# A nanobody against a bacterial VOC domain-containing protein

The starting design was a 122-residue nanobody that sat on a bacterial VOC domain-containing protein using all three of its binding loops, CDR1, CDR2 and CDR3. None of these binders was made or tested; all structures and binding effects were predicted.

Target sequence: MSQSLFLVTLVVDDYDRAKDFYCGALGFDCLQDDVQPDGKRWVVVGPTGEDGAAFLLAQAANDRQMAAMGNQTGGRVGFFLKTDDFARDHSSMLANGVQFLEGPRHEVYGTVAVFSDPYGNTFDLIEHVAG

Starting design: QVQLVESGGGVVQPGRSLRLSCAASGFTGRFLRMGWYRQAPGKQRELVASIIVLISFQNYADSVKGRFTISRDNSKNTMYLQMNSLKPEDTAVYYCATKRYSPSSGETLDHWGQGTQVTVSS

Co-folded model of the target and the binder:
């Protein structure tokens, strides 16, 4: 197979506010940040490494898009951030001011806790059970 | 368990001001989004103003921009709507609403108040 989902759109209020969170607090890379001929920006952020999708940051341009910030899934957890070491990343994210919405849960499939970005988008931070 | 209580509604003349309050209780933790909605007789409920709590991002309906201001008091878990230059078309029941993540459901849930009447008439 030669298909993959490589970008997920994240509606934001400001490119740089969003970059500060994703790259600063979560430790993602800024993979692209290009000014387009029309003055819009193409901003892509994602975890380090070659696996998985990255976020395309899209600045809200109208009232519908502004209402969707932090609400792209109607309240379901929308994103899943896999880690190889939950304790390390959970502690680092807390130290960086990431808001966790629950304490860690130890499930049959692994260790998980829900956190929020500044807009209210909810994520699982999840470490799967080895092997 | 989350309880939202609106206050500050009433009858006022056009051009006057009102300040609505929404007090929240019955929960621990923080809301992700808070807002005010209104419903006039025979119409659908519409968004008036909202705030994304962590970044204090405010969004307003076009019909109220420049006249209404949403704000919060973090220390009292209270949200406000300052309504200036009121018009007859602002007449409606005003509801406060919040979004909070519920660990037990695994979802962000909406919570609504009972509403407070605002009437703008001469």
């Amino acid at each position: 197979m030669s298909q993959s989902l490589f970008l997920v759109t994240l509606v934001v209020d400001d490119y740089d506010r969003a970059k500060d969170f994703y790259c600063g607090a979560l430790g993602f890379d800024c993979l692209q940040d290009d000014v387009q001929p029309d003055g819009k920006r193409w901003v892509v952020v994602g975890p380090t490494g070659e696996d998985g999708a990255a976020f395309l940051l899209a600045q809200a341009a109208n009232d519908r898009q502004m209402a969707a910030m932090g609400n792209q899934t109607g309240g379901r957890v929308g994103f899943f951030l896999k880690t190889d070491d939950f304790a390390r990343d959970h502690s680092s994210m807390l130290a960086n001011g990431v808001q966790f919405l629950e304490g860690p849960r130890h499930e049959v499939y692994g260790t998980v806790a829900v956190f929020s970005d500044p807009y209210g988008n909810t994520f699982d931070l999840i470490e799967h059970v080895a092997g | 368990q989350v309880q939202l209580v609106e206050s500050g509604g009433g009858v006022v003349q056009p051009g006057r001001s009102l300040r609505l309050s929404c007090a929240a209780s019955g929960f621990t933790g923080r809301f992700l989004r808070m807002g005010w909605y209104r419903q006039a007789p025979g119409k659908q409920r519409e968004l008036v103003a909202s705030i994304i709590v962590l970044i204090s991002f405010q969004n307003y309906a076009d019909s109220v921009k420049g006249r209404f201001t949403i704000s919060r008091d973090n220390s009292k878990n209270t949200m406000y709507l300052q309504m200036n230059s009121l018009k007859p078309e602002d007449t409606a029941v005003y509801y406060c609403a919040t979004k909070r993540y519920s660990p037990s459901s695994g979802e962000t849930l909406d919570h609504w108040g009972q509403g407070t009447q605002v009437t703008v008439s001469s």

Residues are numbered sequentially along each chain, not by an antibody scheme. In CDR1, Leu32 rested on target Leu101, and Arg33 hydrogen-bonded to the backbone of target Met69. In CDR2, Ile52, Leu54, Ile55 and Phe57 covered a patch around target Met69, Pro118 and Tyr119. CDR3 reached target Leu101, Glu102 and Val114, as well as the target loop at Gly75 and Arg76. In the framework, Lys65 formed a salt bridge with target Asp63, which also lay near the binder's like-charged Asp62.

Each round edited the best design so far, called the template.

## CDR3 over target Leu101 and Val114

In round 1, predicted affinity after K99A/Y101G was reduced. Binder Tyr101 had lain against target Leu101 and Val114, while binder Lys99 had only grazed target Asn71. The variant could not be placed reliably. Taking an aromatic ring off a hydrophobic surface was a plausible cost, but the two edits were not separated.

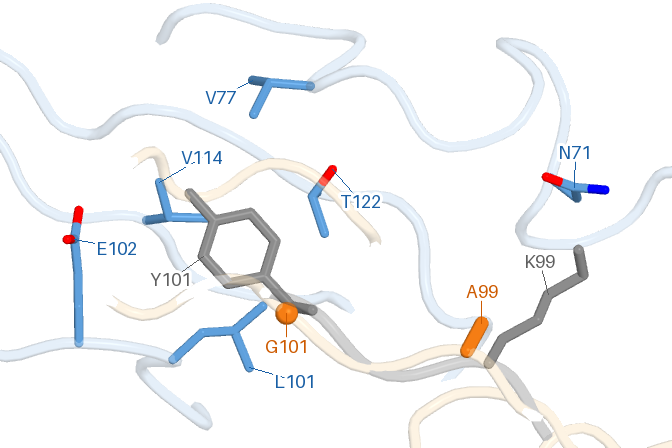
K99A/Y101G near target Asn71, Leu101 and Val114, with old side chains in gray, new ones in orange and target residues in blue. Dashes in these pictures mark polar contacts in a single prediction; the text goes by what most predictions agree on, which may be fewer bonds.

Round 2 assessed Y101P alone, and the computed verdict was detrimental. No dependable pose emerged. Proline probably could not cover target Leu101 and Val114 as tyrosine had, and it may also have bent the loop. The starting design remained the template.

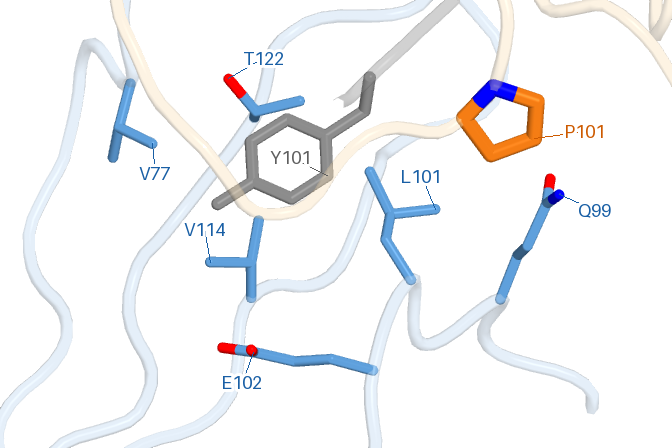
Y101P beside target Leu101, Glu102 and Val114.

## CDR2 around target Pro118, and the Gly75 loop

With L54Q in round 3, the target was predicted to find the binder a tighter partner. Leu54 in CDR2 had touched target Gln99 and Pro118, and glutamine kept only the Pro118 contact. The contacts alone did not explain the gain, though an amide may suit this partly polar spot better than a hydrocarbon. The variant became the template.

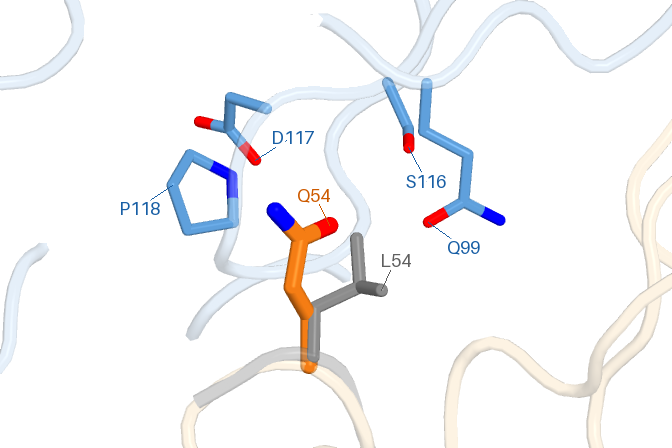
L54Q among target Gln99, Ser116, Asp117 and Pro118.

Round 4 brought I52W/T108Y, modelled as probably a far worse binder. Ile52 in CDR2 had fitted against target Met69 and Tyr119, and Thr108 in CDR3 had rested on target Gly75, with a hydrogen bond between their backbones. Either large ring could have crowded its site, but without a trustworthy pose this remained an inference.

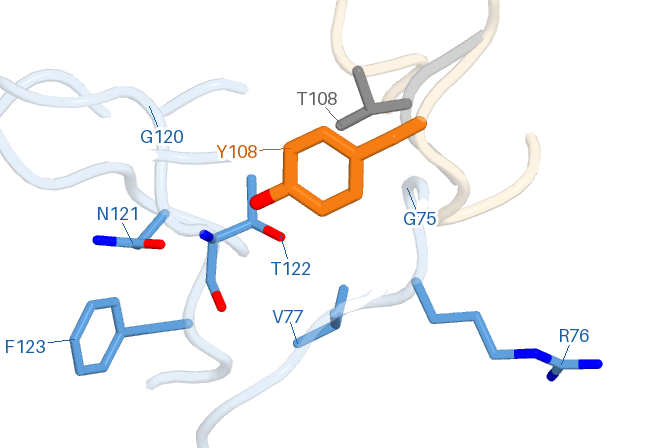
T108Y laid onto the earlier design's pose, near target Gly75, Arg76 and Val77.

## CDR1 and the backbone of target Met69

In round 5, R33I/Q54L was predicted to weaken binding greatly. Isoleucine's side chain cannot donate the hydrogen bond that binder Arg33 had made to target Met69, and the other edit restored the less favored leucine beside target Pro118. The new arrangement was unresolved, and both edits may have contributed.

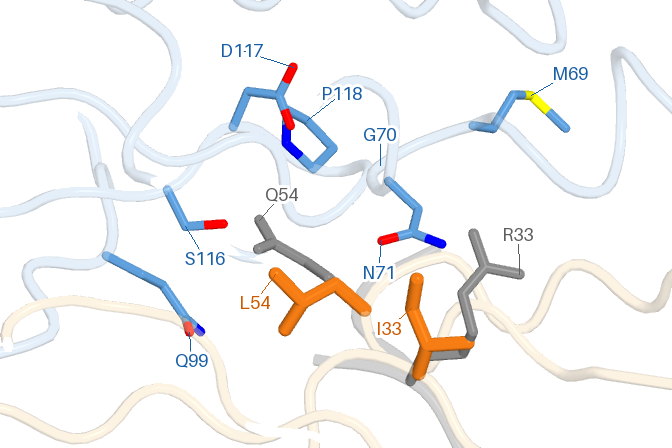
R33I/Q54L with target Met69, Gln99 and Pro118.

The R33M/Y101F variant of round 6 was expected to bind far less tightly than the template. Methionine kept much of arginine's length but offered no donor to target Met69. Phenylalanine retained the ring that had covered target Leu101 and Val114, so R33M seemed the likelier cause, although no reliable pose was available to check.

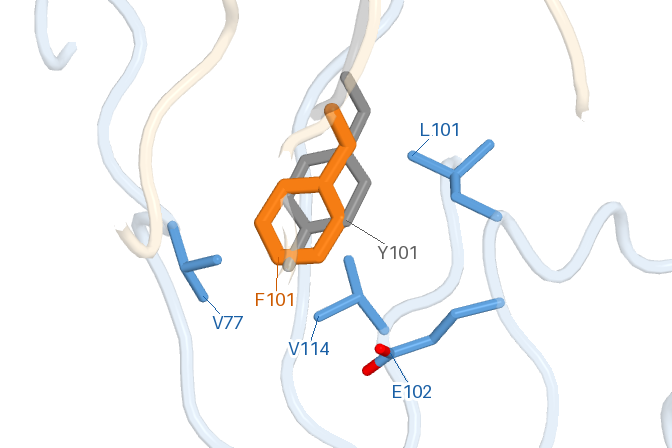
Y101F beside target Val77, Leu101 and Val114.

In round 7, computed affinity after R33I/I55Y fell sharply. The donor to target Met69 was removed again, and binder Ile55, which had nestled among target Arg17, Pro118 and Tyr119, gave way to a bulkier ring. The binder's placement became uncertain, and the loss could not be divided between the edits.

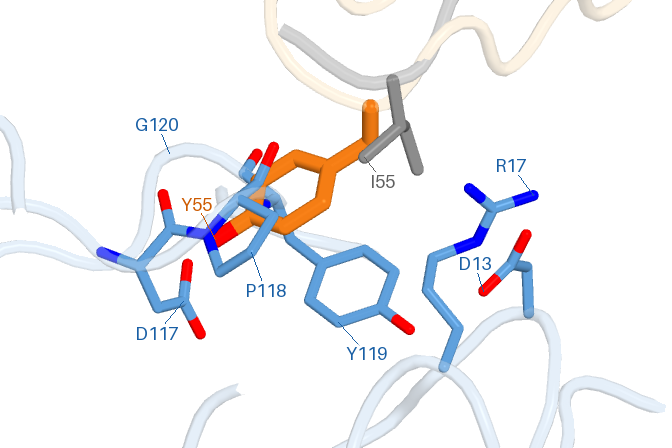
I55Y laid onto the earlier design's pose, near target Arg17, Pro118 and Tyr119.

Round 8 examined R33N by itself, and the prediction was strongly detrimental. No convincing pose was found. Asparagine can donate hydrogen bonds, but it is short and neutral, which suggested that arginine's reach to the target Met69 backbone, and perhaps its charge, mattered. Losing binder Arg33 could therefore have accounted for rounds 5 to 7 too.

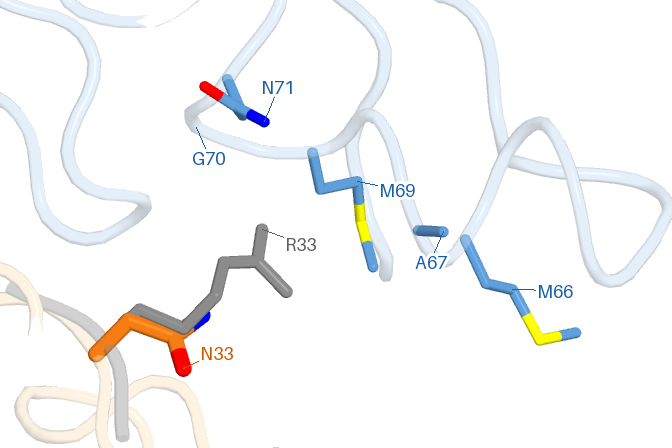
R33N near target Met69, Gly70 and Asn71.

## CDR2 across target Met69 and Tyr119

Given F57S in round 9, the binder was expected to be a much looser partner. Its Phe57 had spanned target Asp13, Met66 and Met69 in the template. The variant had no well-defined position, but a small, polar serine would presumably leave those methionines poorly covered.

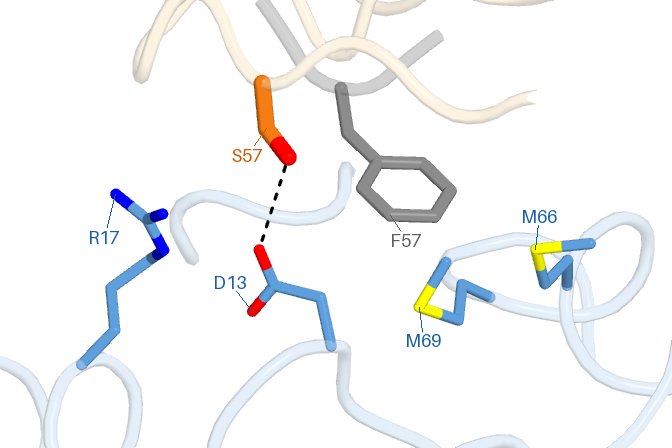
F57S beside target Asp13, Met66 and Met69.

For I55P/N59D in round 10, the modelling pointed to a far worse binder, with no settled pose. Proline may have distorted CDR2 where Ile55 had met target Arg17, Pro118 and Tyr119. Binder Asn59 had only brushed target Asp63, Met66 and Ala67, but an aspartate there could have been repelled by Asp63.

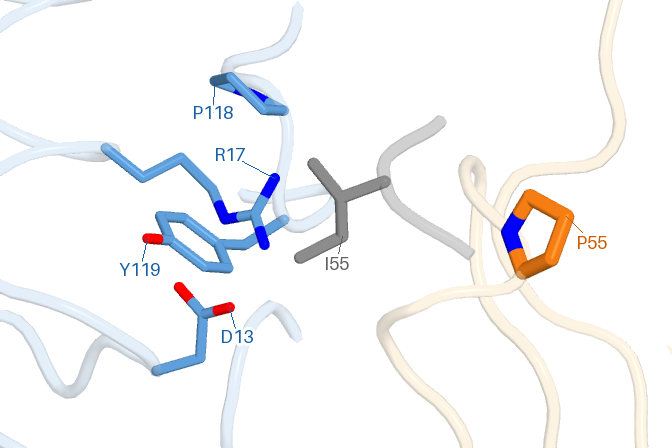
I55P laid onto the earlier design's pose, near target Arg17, Pro118 and Tyr119.

In round 11, I52P greatly weakened predicted binding. The new contacts could not be established. Proline is shorter than isoleucine and lacks a backbone NH, so it may have disturbed both CDR2's shape and its fit against target Met69 and Tyr119. The template still carried only L54Q.

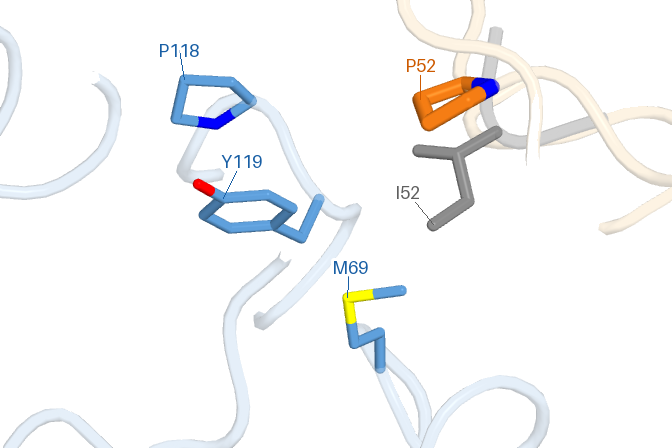
I52P with target Met69, Pro118 and Tyr119.

## CDR3 near target Val77, with edits in the other loops

The F57L/G106Y variant of round 12 was expected to bind more tightly than the template. Binder Leu57 kept contact with target Asp13 and Met69 but gave up Met66. In CDR3, Gly106 had scarcely reached target Val77, whereas tyrosine lay against target Val77, Val114 and Asp124 and hydrogen-bonded to that aspartate. The tyrosine looked the likelier source of the gain, though neither edit was tried alone. Both were carried forward.

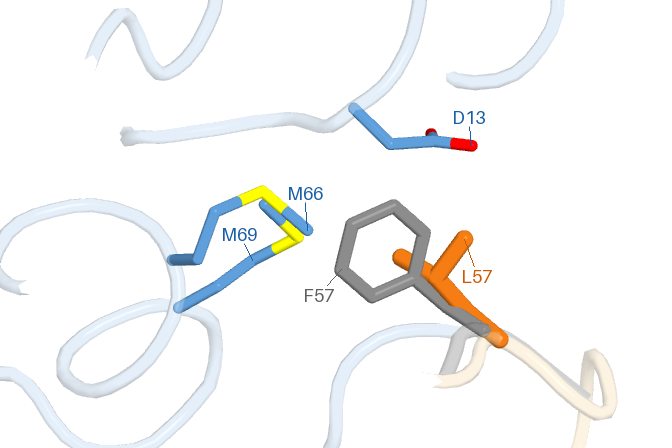
F57L beside target Asp13, Met66 and Met69.

In round 13, modelled affinity after I55L/Y106F dropped steeply. Binder Leu55 still touched target Arg17, Pro118 and Tyr119. Binder Phe106, however, left target Val77, Val114 and Asp124 for target Arg105. This suggested that the tyrosine hydroxyl had anchored the ring through Asp124, although a cost from the altered branching at position 55 could not be excluded.

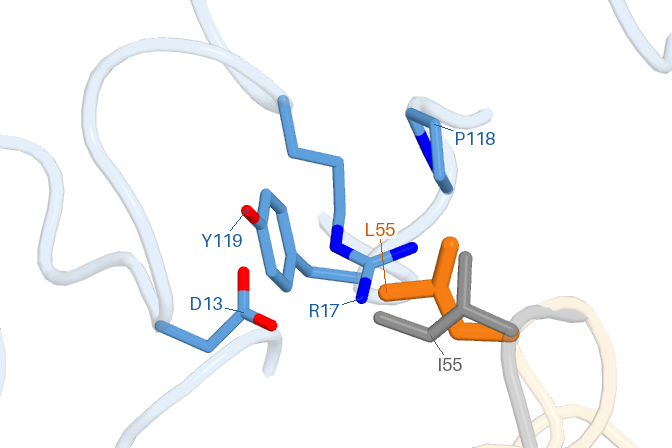
I55L among target Arg17, Pro118 and Tyr119.

Round 14 assessed K99I/Y106G, and the computed verdict was highly detrimental. Glycine removed the ring and hydroxyl that had engaged target Val77, Val114 and Asp124, while isoleucine replaced a charged side chain near target Asn71 with a nonpolar one. No credible pose resulted, and either edit could have contributed.

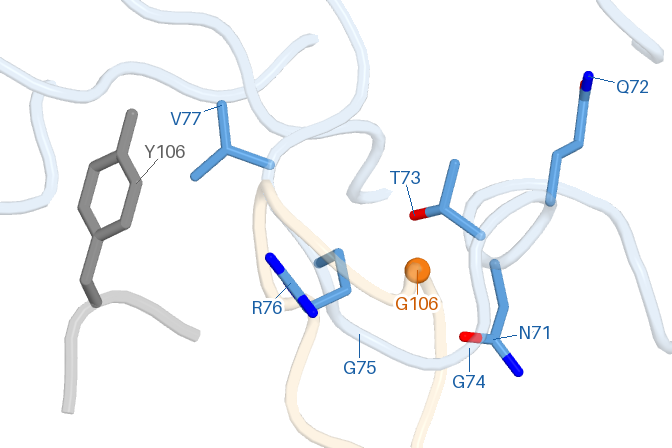
Y106G laid onto the earlier design's pose, along the target loop from Asn71 to Val77.

With R33M/E107D in round 15, the target was predicted to find the binder a far looser partner. Binder Glu107 had only skimmed target Gly75 and Arg76 in the template, whereas Asp107 formed a salt bridge with Arg76. Binder Leu47, Gln54 and Lys99 also gained contacts with target Ala67, Gln99 and Asn71, respectively. Yet binder Met33 lacked the hydrogen bond to target Met69, and the unedited Tyr106 lost its packing on target Val77 and Val114 and its bond to Asp124. The added contacts apparently could not make up for these losses.

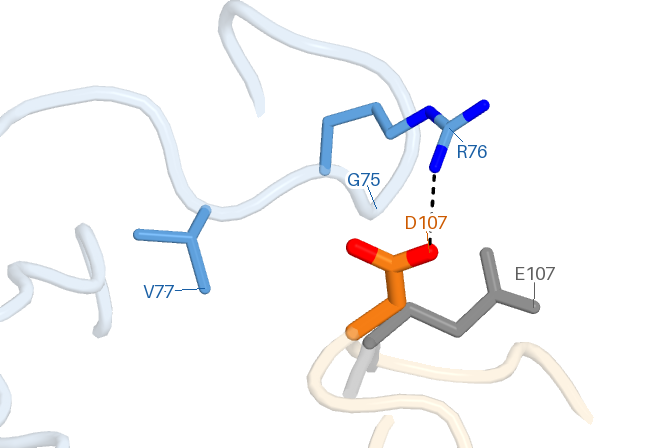
E107D near target Gly75, Arg76 and Val77.

## The fringes of CDR1 and CDR3

In round 16, R30A/K99Q was modelled as a better binder. In CDR1, Arg30 had grazed target Leu101, and alanine instead grazed target Gln99. At binder position 99, glutamine touched target Asn71 as lightly as lysine had. These faint contacts did not explain the gain, though shedding positive charge at the edge of the interface may have helped. Both edits were kept.

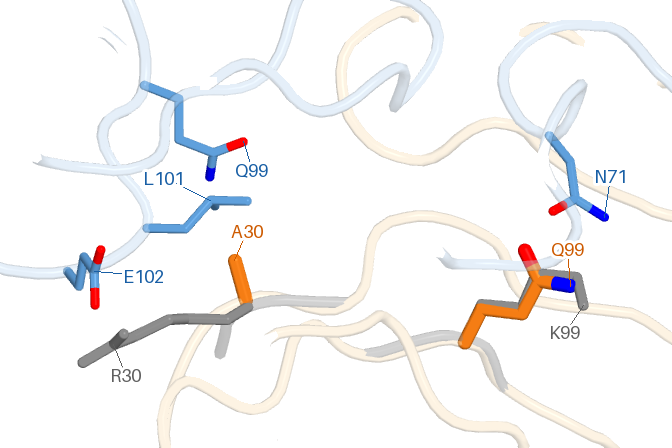
R30A/K99Q with target Asn71, Gln99, Leu101 and Glu102.

## The interface as a whole

The best design carried R30A/L54Q/F57L/K99Q/G106Y. It was predicted to bind far better than the start, and its interface was modelled with confidence. Binder Gln54 now hydrogen-bonded to target Gln99 and the backbone of target Asp117, a possible reason for the preference seen in round 3.

Final design: QVQLVESGGGVVQPGRSLRLSCAASGFTGAFLRMGWYRQAPGKQRELVASIIVQISLQNYADSVKGRFTISRDNSKNTMYLQMNSLKPEDTAVYYCATQRYSPSSYETLDHWGQGTQVTVSS

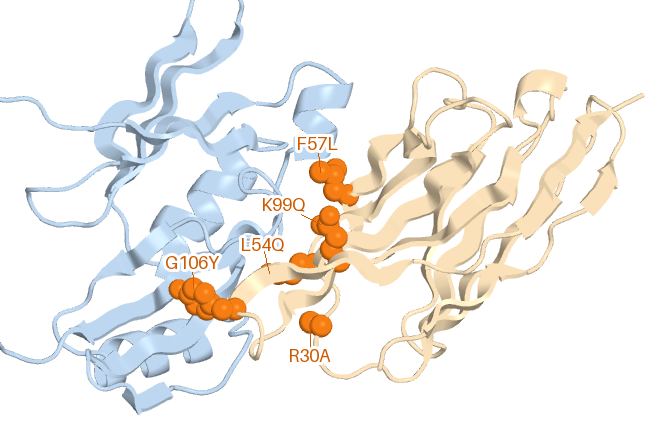
The final complex, with the target in pale blue, the binder in pale orange and side chains that differ from the start as orange spheres.

The predictions favored a binder that combined hydrophobic cover with well-placed hydrogen bonds. In CDR1, that meant Arg33 reaching the target Met69 backbone. In CDR2, it meant isoleucines at 52 and 55 and leucine or phenylalanine at 57 over the target's Met69, Pro118 and Tyr119 patch, with polar Gln54 alongside. In CDR3, it meant Tyr101 on target Leu101 and Val114, Tyr106 linking the target's valines to Asp124, and Thr108 close against target Gly75. Neutral residues suited binder positions 30 and 99, at least as a pair.

The predictions disfavored replacing binder Arg33, putting serine at 57, and placing proline at 52 or 101. On the weaker evidence of paired edits, they also argued against bulky rings at 52, 55 and 108, proline at 55, removing the hydroxyl at 106, and trading the central hydrogen bonds for contacts elsewhere.